# Side-chain replacements in a nanobody against a DUF2969 domain-containing protein

The target was a DUF2969 domain-containing protein: MAKKDKKIEVNVKDIERRHQPVQQVFIGKRLIGEVLADGNRFKALLTADESEFYVRSQEEGLEVVLQQYHLHQG

The starting nanobody, numbered sequentially along its chain, was: QVQLVQSGGGLVQAGGSLRLSCAASVRFDEISRVGWYRQAPGKQRELVADISRSGRTYYADSGKGRFTISRDNAKNTVYLQMNRLKPEDTAVYYCHAETLSIDVSEAWGQGTQVTVSS

Modelled complex:
């Protein structure tokens, strides 16, 4: 009997909002967070509770979104 | 599939008020933000106001202080109250929603004309 493999599919979609780049982060097909420009920095915004985390790069923002998503999976 | 059905709009004299409505075919917990854009003849479509899933509001400078966005979650409807209207507010107003789904990331209403006479 094959065991069920856990698949976590992270998808990223780049959009423009108010003339600024926004990186949307999905698990599967569901939005879990966004990384937005914030002056010289970036901001990670969680979809579930709209918590904001200030970060230095887009890559750090993505990491924060994923980390916070996993911490809230109870 | 998300559908947005608009109502309201029309002709009003300068200084008057109008209330725009936009009913969504899905619950607002499936929508990350919803709001209003407008487009005047010969101009680019511009954001007027939106409201996030938690109720945080944004207003473009052109309507700040005169426009109020609100929503009724039980009716899946968002409203734009427009007060002290000016001729430069004349435009087609579009309801717009961003969803939580990568497959249907956004939806637009059909548009409603607002005409403000001097």
């Amino acid at each position: 009997m094959a065991k069920k493999d856990k698949k976590i599919e992270v998808n990223v979609k780049d959009i423009e909002r108010r003339h600024q780049p926004v990186q949307q982060v999905f698990i599967g097909k569901r939005l879990i967070g966004e990384v937005l420009a914030d002056g010289n920095r970036f901001k990670a915004l969680l979809t579930a509770d709209e918590s904001e985390f200030y970060v230095r790069s887009q890559e750090e923002g993505l990491e924060v979104v994923l980390q916070q998503y996993h911490l809230h999976q109870g | 599939q998300v559908q947005l059905v608009q109502s309201g709009g029309g002709l009003v004299q300068a200084g008057g008020s109008l209330r725009l409505s936009c009913a969504a075919s899905v619950r607002f917990d499936e929508i990350s933000r919803v709001g209003w854009y407008r487009q005047a003849p010969g101009k680019q479509r511009e954001l007027v106001a939106d409201i996030s899933r938690s109720g945080r509001t944004y207003y473009a400078d052109s309507g700040k202080g005169r426009f109020t966005i609100s929503r009724d979650n039980a009716k899946n409807t968002v409203y734009l109250q427009m007060n002290r209207l000016k001729p430069e507010d004349t435009a087609v107003y579009y309801c717009h929603a961003e969803t939580l789904s990568i497959d249907v990331s956004e939806a637009w209403g059909q548009g409603t004309q607002v005409t403000v006479s001097s």

All structures and outcomes described here were computed, and none was measured.

## Around target R17 and L31

Per the model, the first variant, R56→H with E98→R, probably lowered affinity. Binder H56 hydrogen-bonded to target E50 but lost arginine's salt bridges to target E50 and E52. Binder R98 exchanged a salt bridge with target R17 for a positive charge beside target R17 and R18. Either change could have been costly, and the starting design remained the baseline, the best design so far.

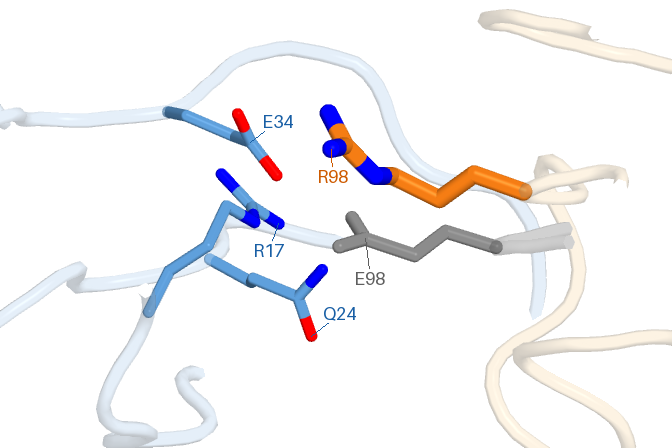
E98→R near target R17, Q24 and E34, with the old side chain gray, the new one orange and target residues blue. The close-ups each come from a single predicted structure, whose polar contacts are dashed; a bond that most other predictions lack is treated as absent in the text.

For S32→L, predicted binding improved relative to the baseline. Serine had only grazed target L31, whereas leucine rested against it, and binder R53 gained contact with target T47. Better hydrophobic contact was the likely reason, and the replacement was kept.

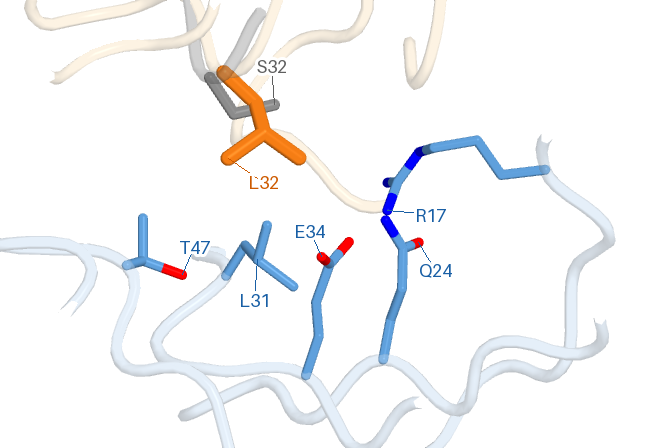
S32→L near target L31 and T47.

In our computational screen, R33→I with S105→P was predicted to strengthen binding. Isoleucine preserved contact with target R17 while removing a positive charge near target R17 and R18. Proline gave up a hydrogen bond to target K13. Relief of repulsion was a plausible explanation, although neither replacement was tested alone. Both entered the baseline.

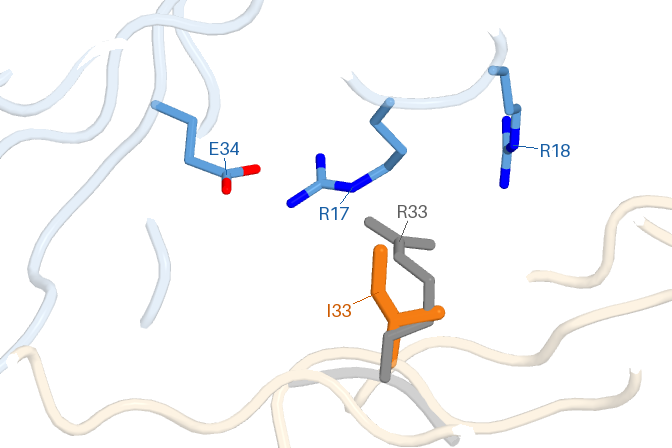
R33→I near target R17, R18 and E34.

## Around target D49 and E50

With D29→Y and S52→V engineered in, the nanobody was expected to be a looser partner. Binder position 29 stayed at the fringe of target R30. Valine lacked the hydroxyl that had bonded to target E50, and binder R53 and R56 also lost hydrogen bonds to that residue. This suggested a disturbed polar network, and the pair was dropped.

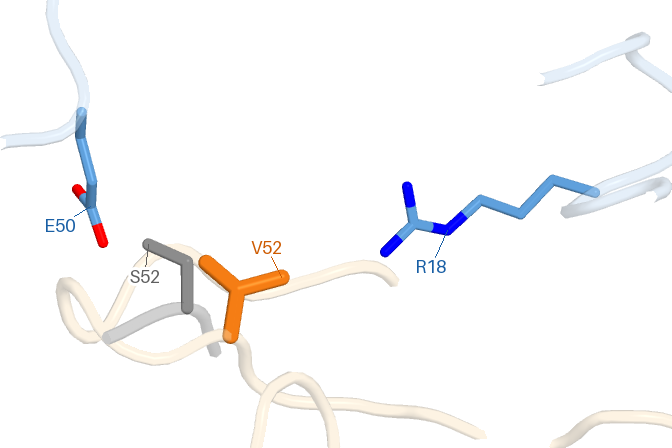
S52→V near target R18 and E50.

According to the model, F28→L with S54→K probably boosted affinity. Binder position 28 made no lasting target contact in either form. Lysine lost serine's side-chain hydrogen bond to target E50 but kept the backbone one and reached target D49. Binder R56 regained a salt bridge to target E50, while binder L100 lost contact with target T47. Extra positive charge may have suited this acidic patch, and both replacements were carried forward.

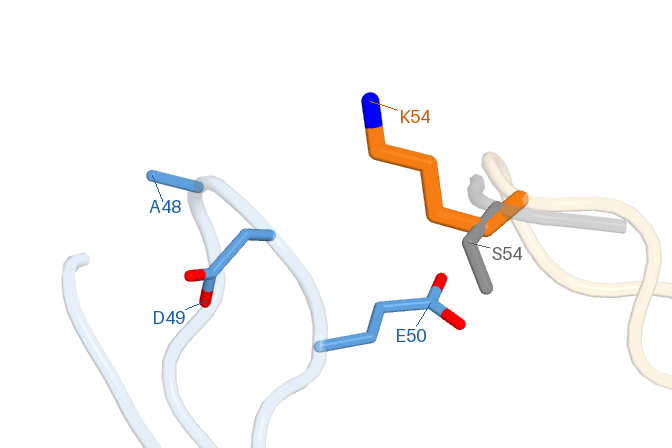
S54→K near target A48, D49 and E50.

## The CDR2 and CDR3 contacts

For E98→D with L100→Y, modelled binding deteriorated sharply, and the baseline stood. The shorter aspartate no longer formed a salt bridge to target R17. Tyrosine retained the backbone hydrogen bond to target L31, but its side chain lay against target R30 and T47 instead. The two effects could not be separated.

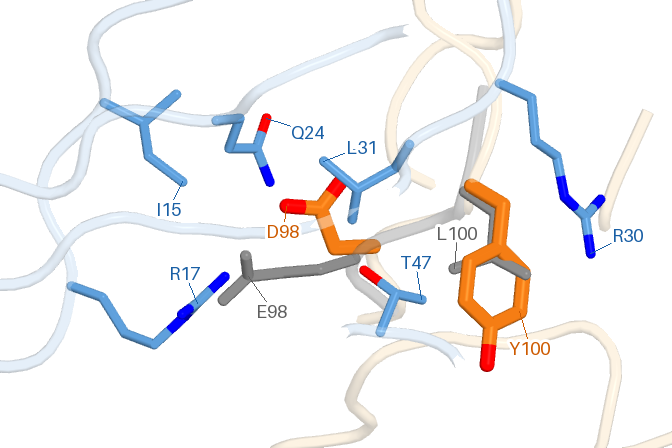
E98→D and L100→Y near target R17, R30, L31 and T47.

In the screen, R56→E with I102→G was predicted to weaken binding greatly, and was discarded. Glutamate lost arginine's bonds to target E50 and placed a negative charge near target E52. Glycine kept the backbone hydrogen bond to target K29 but had no side chain to lay against target F26 and K29. New salt bridges from binder R53 and K54 evidently did not compensate.

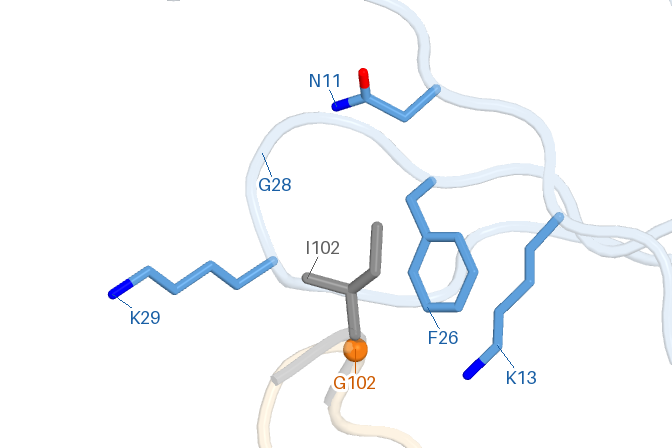
I102→G near target F26, G28 and K29.

Given R56→E alone, the nanobody was expected to be a looser partner, so the baseline held. The salt bridge to target E50 again gave way to like charges near target E52, and binder S52 lost its hydrogen bond. The penalty was smaller than in the preceding variant, implying that removing the binder's I102 side chain had carried its own cost.

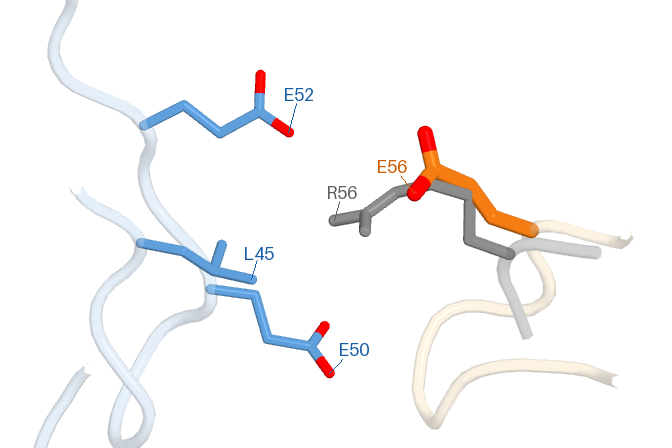
R56→E near target L45, E50 and E52.

Per the model, L32→T with R53→D probably lowered affinity substantially, and neither was kept. Threonine still contacted target L31. Aspartate lost arginine's hydrogen bond to the target T47 backbone and brought negative charge near target E50, whose bonds to the binder backbone at positions 53 and 54 disappeared. Repulsion seemed likely, although the smaller, more polar threonine may have contributed.

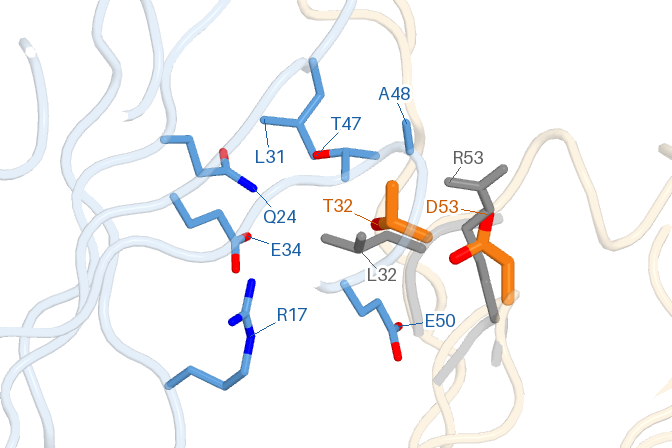
L32→T and R53→D near target L31, T47 and E50.

For R56→K with S101→D, predicted binding persisted essentially unchanged, as did the baseline. Lysine kept the hydrogen bond to the target E50 backbone and shifted the salt bridge to target E52, suggesting that either basic residue could serve. Binder position 101 only brushed target F26 and K29, before and after.

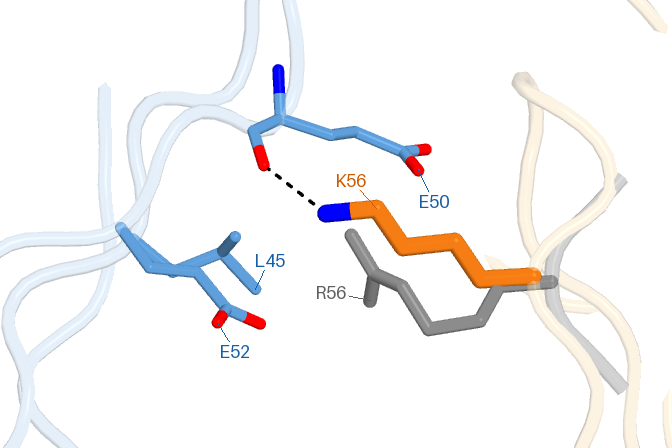
R56→K near target L45, E50 and E52.

Our screen predicted that Y58→F with I102→L would leave binding about the same. Phenylalanine lay against target R18 as tyrosine had, so the hydroxyl appeared dispensable. Leucine preserved the contacts with target F26 and K29 and also reached target N11 and K13, without evident benefit. Neither was adopted.

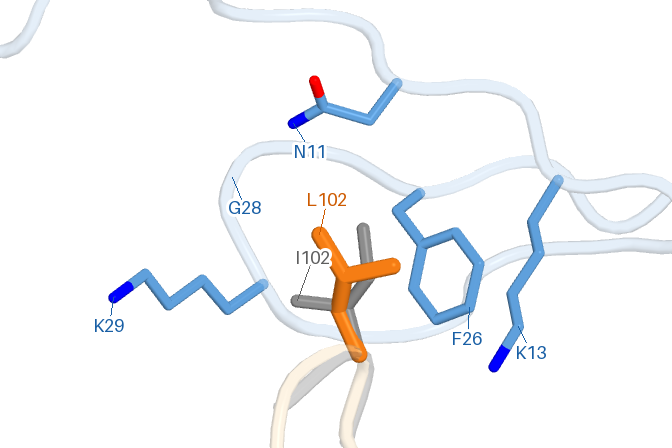
I102→L near target N11, K13, F26 and K29.

With R53→L and I102→D built in, the target was expected to find the nanobody a looser partner. Leucine could not hydrogen-bond to the target T47 backbone as arginine had. Aspartate retained isoleucine's contacts and added a salt bridge to target K13. The lost bond, or the cost of placing a charge against target F26, may have outweighed that gain, and the variant was set aside.

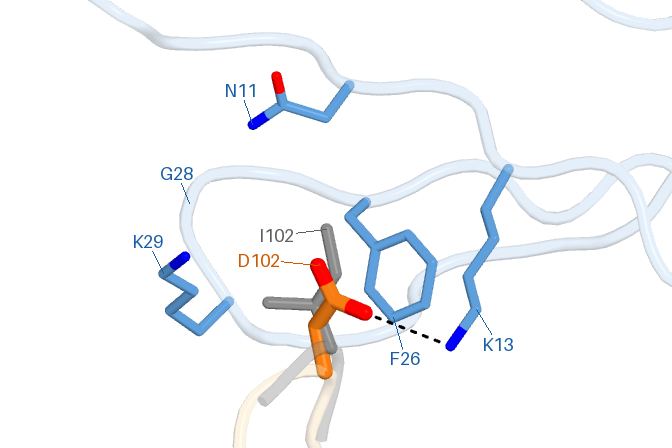
I102→D near target K13, F26 and K29.

By the model's estimate, R56→S with L100→E probably lowered affinity by a wide margin, and was rejected. Binder S56 gained a backbone hydrogen bond to target R18 but left target E50, to which binder S52 and R53 also lost hydrogen bonds. Binder E100 kept its backbone pairing yet set a charge against hydrophobic target L31, and binder E30 lost its salt bridge to target R30. Both sites plausibly contributed.

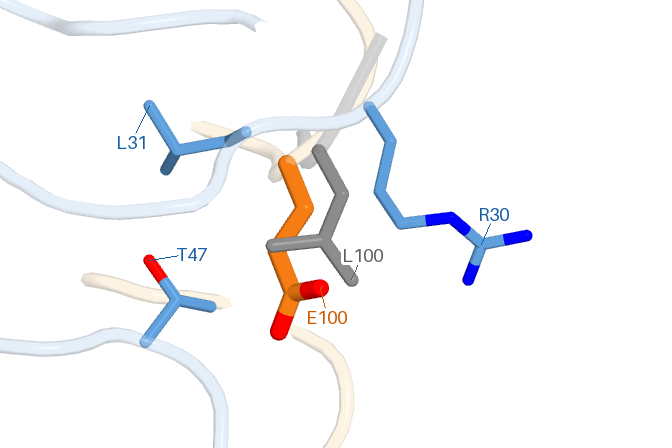
L100→E near target R30, L31 and T47.

For R56→H with L100→Y, computed binding deteriorated, leaving the baseline in place. Histidine again offered target E50 a hydrogen bond without a salt bridge, perhaps explaining the decline. Tyrosine this time kept contact with target L31 while adding target R30 and T47. The larger loss when it accompanied E98→D hinted that shortening binder E98 had mattered.

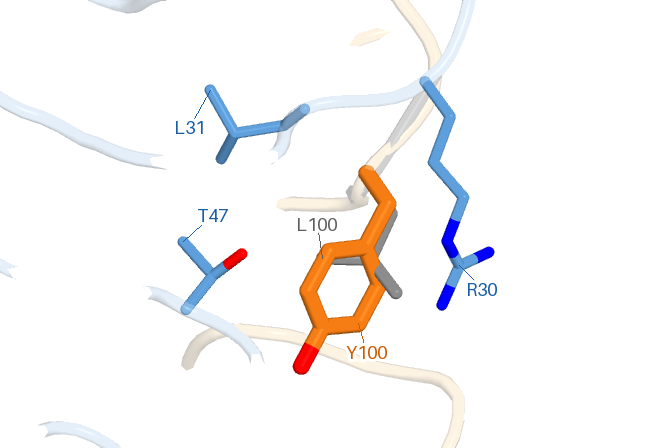
L100→Y near target R30, L31 and T47.

## Beside target F26 and K29

In the screen, S101→A was predicted to leave binding roughly unchanged, and was not retained. Alanine, like serine, scarcely reached target F26 and K29. Binder R56 lost its salt bridge to target E50 without apparent cost, which the contacts did not explain.

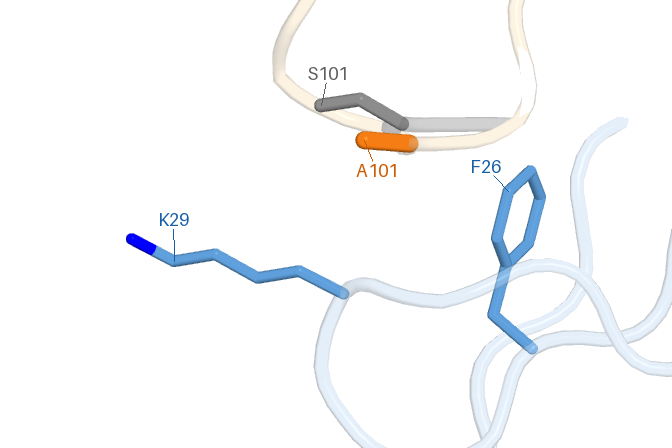
S101→A near target F26 and K29.

With S101→N introduced, the nanobody was expected to be much the same partner, and serine stayed. Asparagine also only skimmed target F26 and K29, consistent with a tolerant, peripheral position.

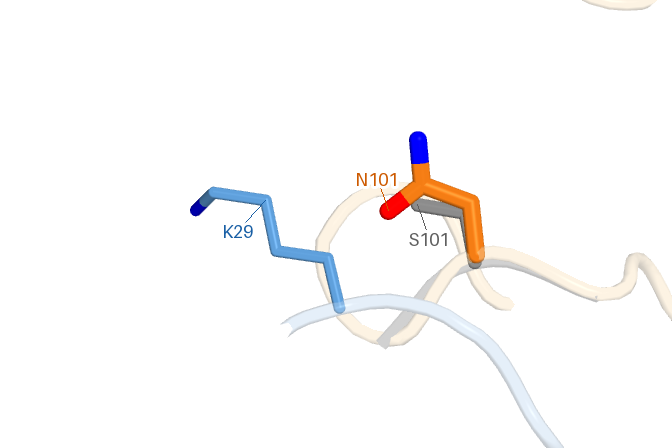
S101→N near target K29.

## The interface as a whole

The best design carried F28→L, S32→L, R33→I, S54→K and S105→P. It was predicted to bind far better than the starting nanobody, with a confidently modelled interface.

Its sequence was: QVQLVQSGGGLVQAGGSLRLSCAASVRLDEILIVGWYRQAPGKQRELVADISRKGRTYYADSGKGRFTISRDNAKNTVYLQMNRLKPEDTAVYYCHAETLSIDVPEAWGQGTQVTVSS

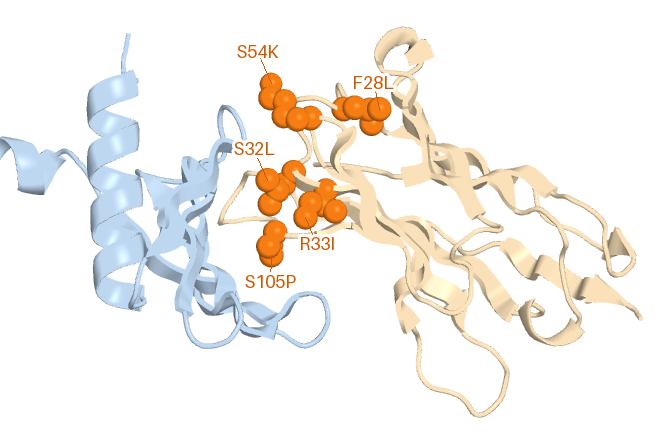
The final complex, with the target pale blue, the binder pale orange and side chains that differ from the start as orange spheres.

At the target's acidic D49, E50 and E52, the predictions favored a basic, hydrogen-bonding CDR2: serine at binder position 52, arginine at 53, lysine at 54, and arginine or lysine at 56. Near target R17 and R18, they favored uncharged isoleucine at binder position 33, an aromatic ring at 58 and the reach of glutamate at 98.

Target L31 and F26 were best matched by aliphatic side chains, with leucine at binder positions 32 and 100 and isoleucine or leucine at 102. The CDR3 backbone paired with target K29 and L31, flanked by salt bridges from binder E30 and D103, which were never varied. Binder position 101 tolerated every residue tried.

The predictions disfavored acids at binder positions 53 and 56, loss of the hydroxyl at 52, histidine or serine at 56, arginine or aspartate at 98, tyrosine or glutamate at 100, and glycine or aspartate at 102. Most of these preferences were inferred from paired replacements, and only the predicted gain from S32→L and loss from R56→E were seen with a single replacement.